Student: How does a binder grip a site where greasy side chains and prolines lie among charged residues and open backbone groups? The target is a protein from uncultured bacterium extrachromosomal DNA RGI00267, and the binder is a nanobody, numbered sequentially.

Target: MTYNVYSIRDHLTGFLQPVVEQSDPVALRNFSLTINRYPKEQGHTLTTWRPSDFDFFRIGTFNTDTGELVAEQPPMLIASGLSVVDKEDSNG

Starting nanobody: EVQLVESGGGLVQAGESLRLSCAASGSISDILQMGWYRQPPGKQREGVAAIYYNGSPDYAESVKGRFAISKANAKNTVYLQMNSLRPEDTAVYYCKVNDARGEYWGQGTQVTVSS

Co-folded model of the target and the binder:
């Protein structure tokens, strides 16, 4: 089975610890949850956790049958951090 | 409909430079990234460089320090400056653009580097 490998890129520190997911939509949902829940769970305001500093990339694939890890060069941008920020008054 | 037009390819000698350009036209919104891919003779297509919406670039290891990607947002145009060209850089070079709706590819431009 082949999984996609993803990483959040922090513009200041580089790519963060990678994760594997079966598809881009699942990975994107998890990224969106991370961006929107991290400040509230860590006690930070949105201004101290800046979504614009983070982008979500697909960086390669991993085969669970062979152990082969293959890089995607250049990395594929899936979404910017700003594009997934919840807008609290979008219905107001 | 989206159209991508590459230009700037040709025949050059090793050590020389070329500049590729790719202009995107049609109904494009919110470009996420623009990039260059190449297909050497008899080999699989490979990535060369990307420039993202925020201006940050990424390069394949084989071209770092020799190639530079840039863009002109007002023109929806991406450029690839290729310096210190080697025979191994010989390939058809393809422009790729991604927006919120999907990816678009150009027709390709031939780059041939003779020794």
């Amino acid at each position: 089975m082949t999984y996609n490998v993803y990483s959040i890129r922090d513009h200041l520190t580089g790519f963060l610890q990678p994760v594997v997911e079966q598809s881009d939509p699942v990975a994107l949902r998890n990224f969106s949850l991370t961006i929107n829940r991290y400040p509230k769970e860590q006690g930070h305001t949105l201004t101290t956790w800046r979504p614009s500093d983070f982008d979500f990339f697909r960086i390669g694939t991993f085969n669970t049958d062979t152990g082969e890890l293959v890089a995607e060069q250049p990395p594929m941008l899936i979404a910017s951090g700003l594009s997934v920020v919840d807008k609290e008054d979008s219905n107001g | 409909e989206v159209q991508l037009v590459e230009s700037g390819g040709g025949l050059v000698q090793a050590g020389e430079s070329l500049r590729l350009s790719c202009a995107a036209s049609g109904s494009i919104s919110d470009i996420l990234q623009m990039g260059w891919y190449r297909q050497p003779p008899g080999k699989q297509r490979e990535g060369v460089a990307a420039i993202y919406y925020n201006g940050s670039p990424d390069y394949a290891e084989s071209v770092k320090g020799r190639f530079a990607i840039s863009k002109a947002n007002a023109k929806n145009t991406v450029y690839l400056q290729m310096n210190s060209l080697r025979p191994e850089d010989t390939a058809v070079y393809y422009c790729k653009v991604n927006d919120a709706r999907g990816e678009y590819w150009g027709q390709g431009t031939q780059v041939t580097v003779s020794s």

Tutor: It has to cover nonpolar surface while giving polar groups partners. Initially, its CDR loops meet target Met76 and Leu77, CDR2 also reaches target Arg9 and Asp55, and framework Tyr37 rests on target Pro74. All structures and outcomes here are computed rather than measured, with binding judged by a model's score for the interface.

Student: What comes of swapping the binder's tyrosine 52 to arginine, tyrosine 53 to lysine and asparagine 54 to glutamate?

Tutor: A large predicted loss. In CDR2, Tyr52 lies against target Phe57 and Leu77, while Tyr53 and Asn54 hydrogen-bond to target Asp55 and His11, respectively. The mutant has no reliable placement, perhaps because charges replace rings on a partly greasy surface.

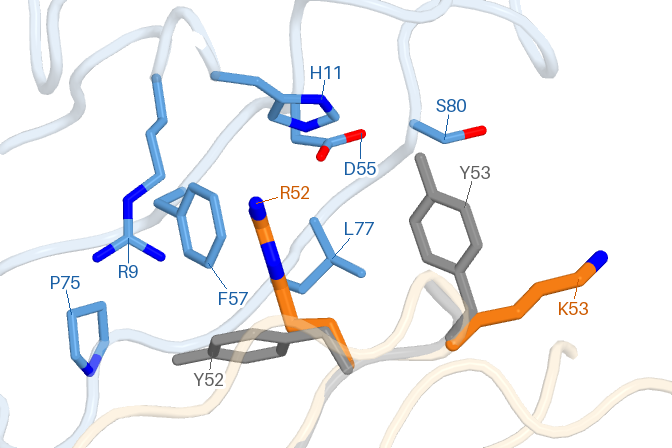
Tyrosine 52 to arginine and tyrosine 53 to lysine, overlaid on the earlier pose, with old side chains gray, new ones orange, and target residues including Asp55, Phe57 and Leu77 blue. In every panel, a dashed line is a polar contact in that particular model; only those that persist from model to model count as bonds in the text.

Student: And tyrosine 52 to aspartate alone?

Tutor: It is inferior by the score, with an uncertain pose. Besides packing, Tyr52 hydrogen-bonds to the target's Pro75 backbone. A short carboxylate probably does neither job.

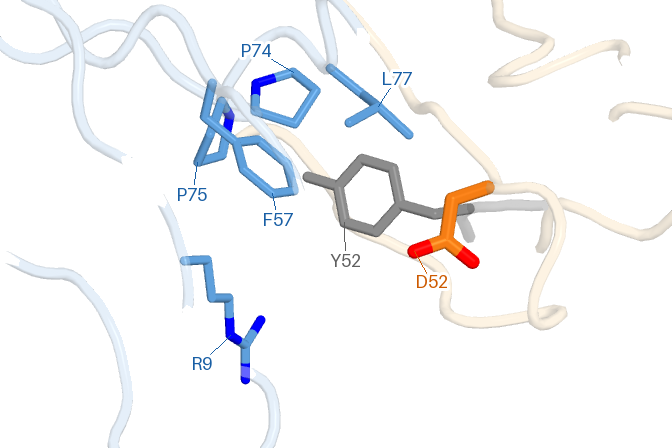
Tyrosine 52 to aspartate, near target Phe57, Pro75 and Leu77.

Student: What about glutamine 33 to leucine, alanine 50 to isoleucine and tyrosine 52 to phenylalanine?

Tutor: They are predicted to impair binding severely. Gln33 in CDR1 hydrogen-bonds to the target's Leu77 backbone, and Ala50 in CDR2 sits on target Pro74. No dependable pose emerges, plausibly because Leu33 and Phe52 lack hydrogen-bonding side chains.

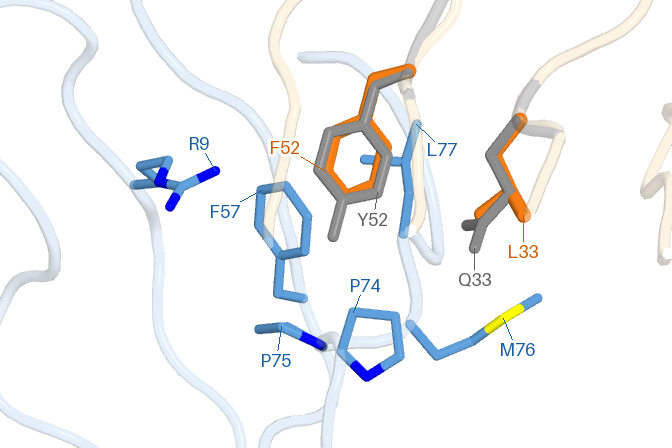
Tyrosine 52 to phenylalanine and glutamine 33 to leucine, overlaid on the earlier pose by target Pro75 and Leu77.

Student: Aspartate 58 to threonine, asparagine 98 to arginine and alanine 100 to valine?

Tutor: A predicted loss. Asp58 in CDR2 forms a salt bridge with target Arg9; in CDR3, Asn98 meets target Met76 and Ala100 has no steady partner. With the mutant's placement uncertain, no single swap takes the blame.

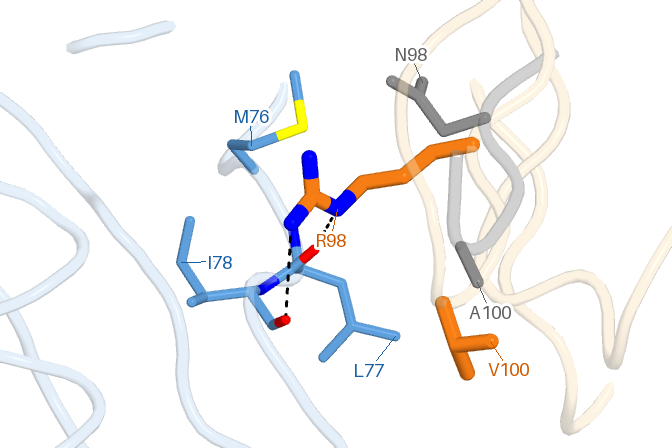
Asparagine 98 to arginine and alanine 100 to valine, with target Met76, Leu77 and Ile78.

Student: Tyrosine 53 to histidine, aspartate 58 to alanine and lysine 96 to arginine?

Tutor: This mutant is superior by the score and becomes the incumbent, the design that further swaps build on. His53 keeps the hydrogen bond to target Asp55, while Ala58 gives up the salt bridge. In CDR3, Arg96 settles against target Met76, which lysine only grazes, as Gln33 and Asn98 lose that packing. Framework Glu61 gains a backbone hydrogen bond with target Gln73. Arginine's flat tip may suit methionine, though the swaps share the credit.

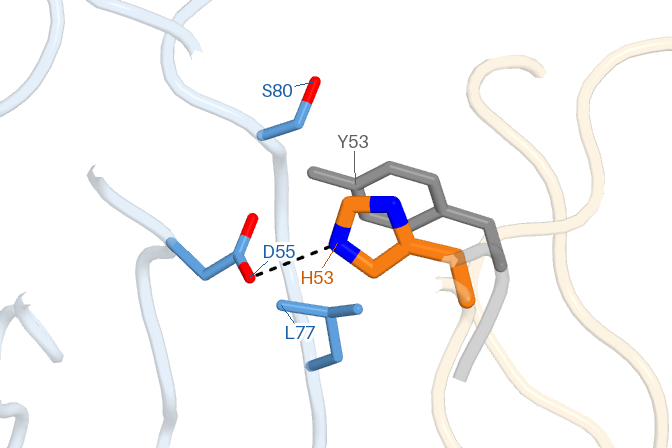
Tyrosine 53 to histidine, near target Asp55, Leu77 and Ser80.

Student: Tyrosine 52 to arginine, alanine 58 to glycine and arginine 96 to lysine?

Tutor: The set is predicted to be strongly deleterious, and its pose is unresolved. Ala58 only skims target Pro74 and Pro75, so losing the packing of Tyr52 and Arg96 seems the likelier cause.

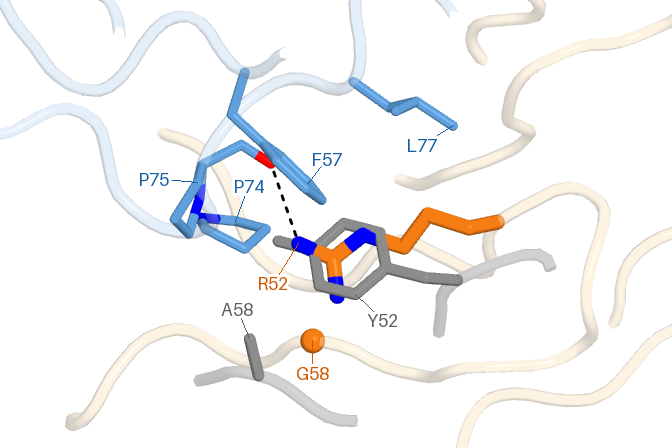
Tyrosine 52 to arginine and alanine 58 to glycine, near target Phe57, Pro74 and Pro75.

Student: How about leucine 32 to phenylalanine, histidine 53 to arginine and tyrosine 59 to leucine?

Tutor: Far inferior by the score. Leu32 in CDR1 and His53 both lean on target Leu77, while Tyr59 in CDR2 brushes target Gln73 and Pro74. Larger residues might crowd the target's leucine, but no trustworthy pose shows it.

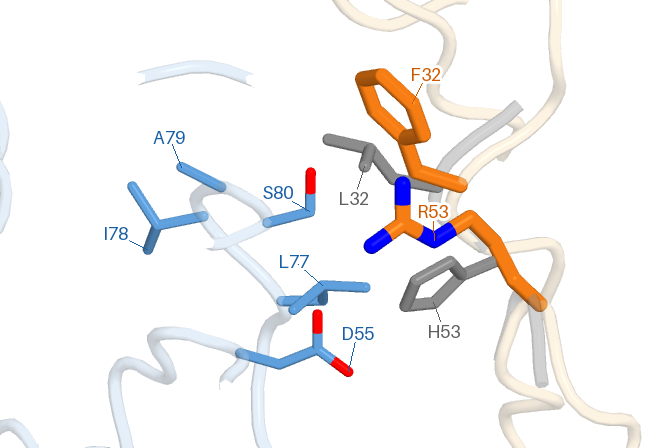
Leucine 32 to phenylalanine and histidine 53 to arginine, overlaid on the earlier pose by target Asp55 and Leu77.

Student: Alanine 50 to glycine, tyrosine 52 to phenylalanine and arginine 96 to glutamine?

Tutor: The predicted loss is large, and the placement doubtful. Each swap removes something that faces the target: a methyl at its Pro74, a hydroxyl near its Pro75 and a long side chain on its Met76.

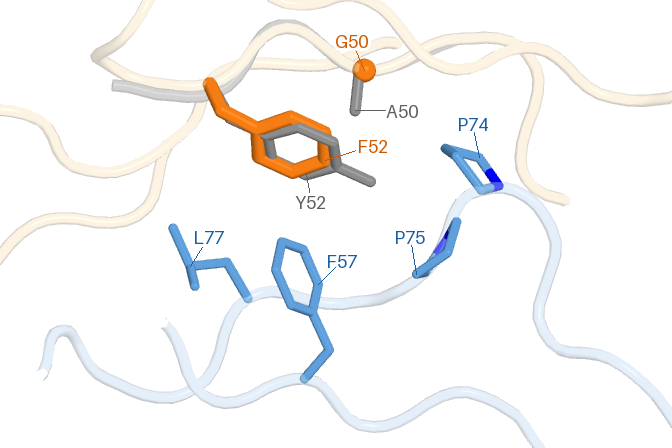
Tyrosine 52 to phenylalanine and alanine 50 to glycine, overlaid on the earlier pose by target Pro74 and Pro75.

Student: And alanine 50 to glycine with tyrosine 52 to tryptophan and arginine 96 to lysine?

Tutor: That is predicted to impair binding sharply. The same contacts are at stake, and no clear pose results. Tryptophan is aromatic, but probably cannot place its donor where tyrosine does.

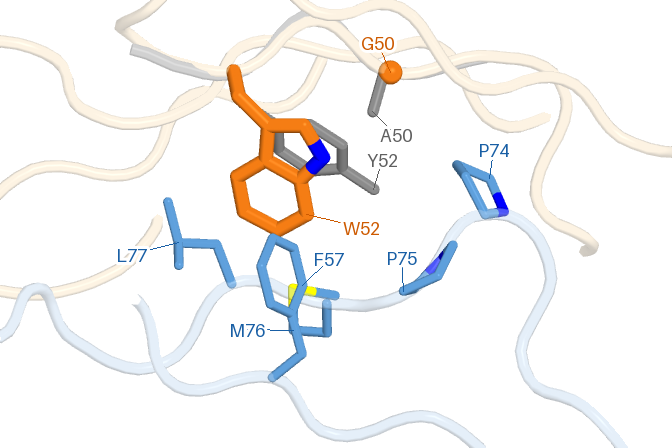
Tyrosine 52 to tryptophan and alanine 50 to glycine, overlaid on the earlier pose by target Phe57, Pro74 and Pro75.

Student: Asparagine 54 to glycine?

Tutor: It is predicted to be neutral, so the incumbent stays. Asn54 now only grazes target His11, and glycine makes no steady contact, suggesting there is little to lose.

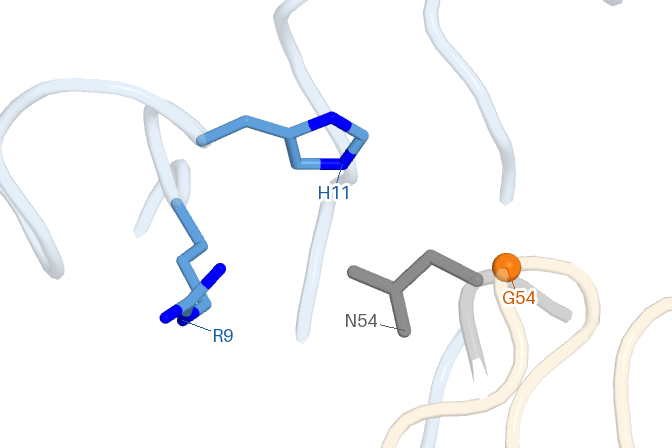
Asparagine 54 to glycine, with target Arg9 and His11.

Student: Asparagine 98 to aspartate?

Tutor: A predicted gain, giving a new incumbent. Asn98 by now hydrogen-bonds to the target's Leu77 backbone, whereas Asp98 merely brushes target Met76. Framework Ala60 gains packing on target Gln73. The swap adds a charge with little change in shape, and the contacts don't readily explain the benefit.

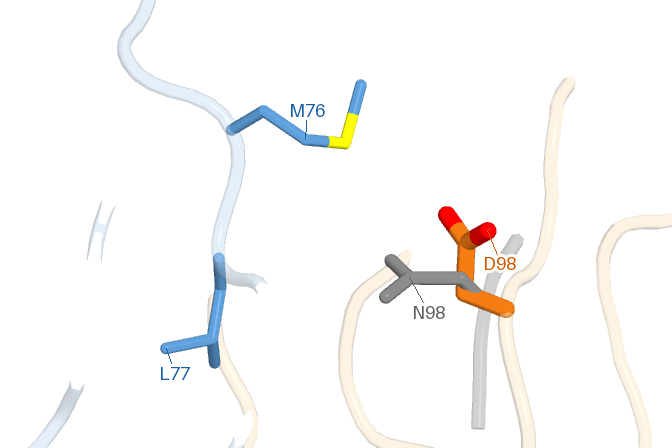
Asparagine 98 to aspartate, near target Met76 and Leu77.

Student: What of leucine 32 to isoleucine, tyrosine 59 to phenylalanine and arginine 96 to lysine?

Tutor: By the score, this mutant is far inferior. Binder positions 32 and 59 touch the target lightly before and after. Lys96 hardly reaches target Met76, although Gln33 regains packing there. Losing arginine's broader contact is a plausible cause, but it isn't isolated.

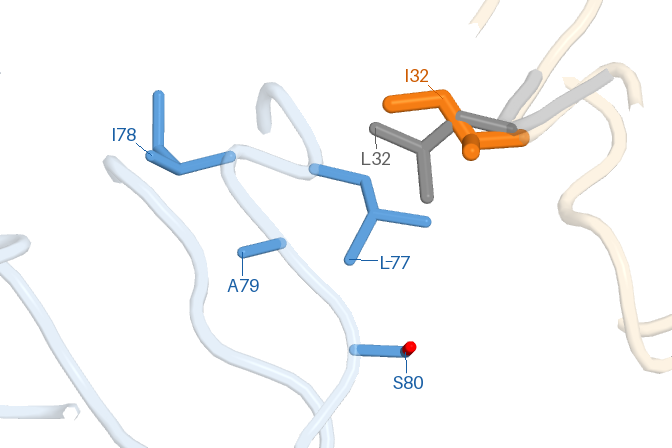
Leucine 32 to isoleucine, near target Leu77 and Ile78.

Student: Glutamine 33 to leucine by itself?

Tutor: It is predicted to be highly deleterious, and leaves no credible pose. Gln33 both rests on target Leu77 and hydrogen-bonds to its backbone. Leucine could offer only packing, which suggests the polar amide matters.

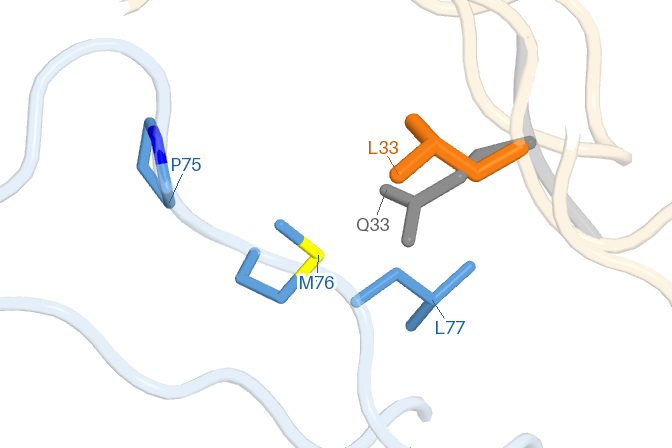
Glutamine 33 to leucine, overlaid on the earlier pose by target Met76 and Leu77.

Student: Alanine 50 to leucine, asparagine 54 to aspartate and serine 56 to arginine?

Tutor: Together they are predicted to improve binding, and this CDR2 mutant becomes the incumbent. Leu50 keeps alanine's contact with target Pro74, perhaps covering it more fully. Ser56 has no steady partner, whereas Arg56 lies against target Arg9 despite their like charges. Asp54 puts negative charge near target Asp55, which asparagine only skims. Added packing may outweigh both repulsions.

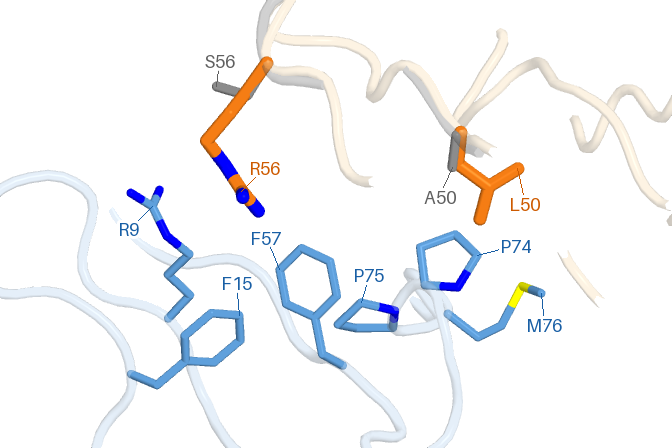
Alanine 50 to leucine and serine 56 to arginine, near target Arg9 and Pro74.

Student: Leucine 50 to aspartate, arginine 56 to aspartate and tyrosine 59 to valine?

Tutor: A heavy predicted loss, without a reliable pose. Asp56 might be expected to attract target Arg9, but Asp50 would put a charge against the nonpolar ring of target Pro74, which may cost more. Tyr59 has only a glancing contact to lose.

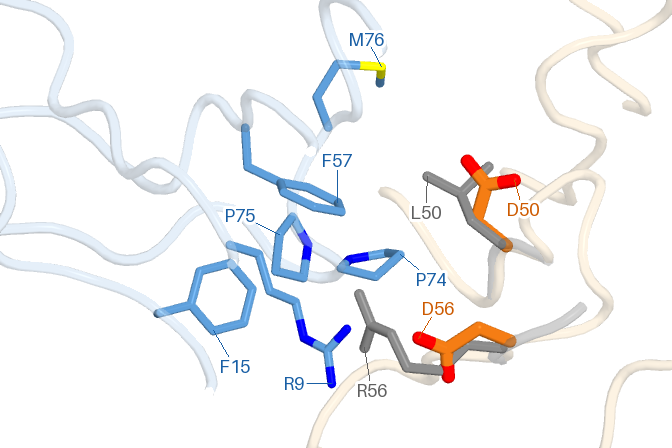
Leucine 50 to aspartate and arginine 56 to aspartate, overlaid on the earlier pose by target Arg9 and Pro74.

Student: Leucine 50 to phenylalanine, arginine 56 to lysine and alanine 58 to proline?

Tutor: These are predicted to impair binding greatly, and the placement is unclear. Phenylalanine may be too bulky at target Pro74, lysine may cover target Arg9 less well, and proline could distort the binder's backbone.

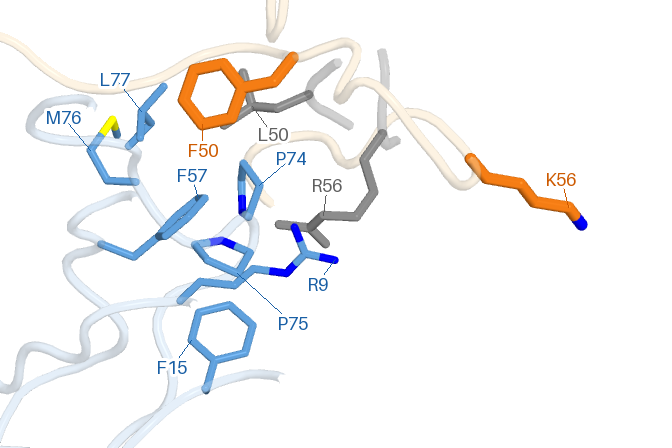
Leucine 50 to phenylalanine and arginine 56 to lysine, near target Arg9 and Pro74.

Student: Glutamine 33 to leucine, tyrosine 52 to lysine and aspartate 54 to tyrosine?

Tutor: The result is far inferior by the score, with no convincing pose. Any relief of repulsion at target Asp55 is probably outweighed by removing the hydrogen-bond partners of target Pro75 and Leu77.

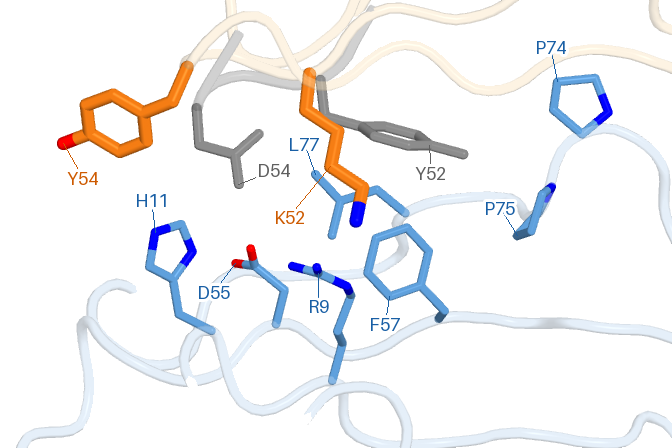
Aspartate 54 to tyrosine and tyrosine 52 to lysine, overlaid on the earlier pose by target Asp55, Phe57 and Pro75.

Student: Which design is best overall?

Tutor: The incumbent carrying Leu50, His53, Asp54, Arg56, Ala58, Arg96 and Asp98. It is far superior to the start by the score, and its interface is predicted with confidence.

Final nanobody: EVQLVESGGGLVQAGESLRLSCAASGSISDILQMGWYRQPPGKQREGVALIYHDGRPAYAESVKGRFAISKANAKNTVYLQMNSLRPEDTAVYYCRVDDARGEYWGQGTQVTVSS

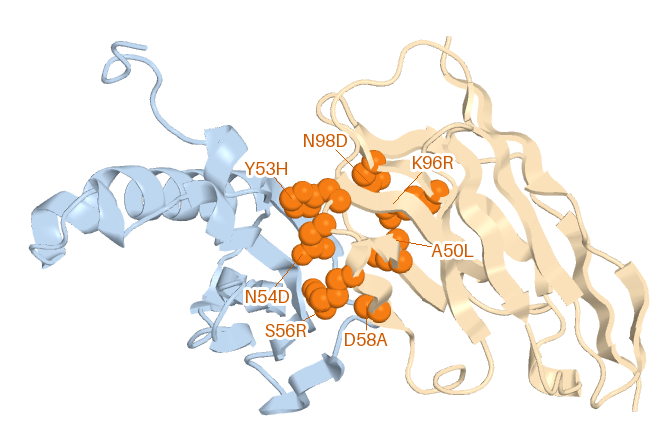
The final complex, with the target pale blue, the binder pale orange and side chains that differ from the start as orange spheres.

Student: So what does this target want from a binder?

Tutor: The predictions favor side chains that pack and hydrogen-bond at once: Gln33 at target Leu77, Tyr52 at target Phe57 and Pro75, and His53 at target Asp55. Single swaps support the first two. Around them, the favored design has Leu32 on target Leu77, Leu50 on target Pro74, Arg56 on target Arg9 and Arg96 on target Met76, though that evidence comes from combined swaps. Aspartate is preferred to asparagine at binder position 98, and position 54 tolerates glycine.

The predictions argue against replacing Tyr52 or making position 33 purely greasy. Less directly, they disfavor a negative charge or a ring at position 50 and a shorter side chain at 96. Close packing and satisfied backbone groups appear to count for more here than pairing opposite charges.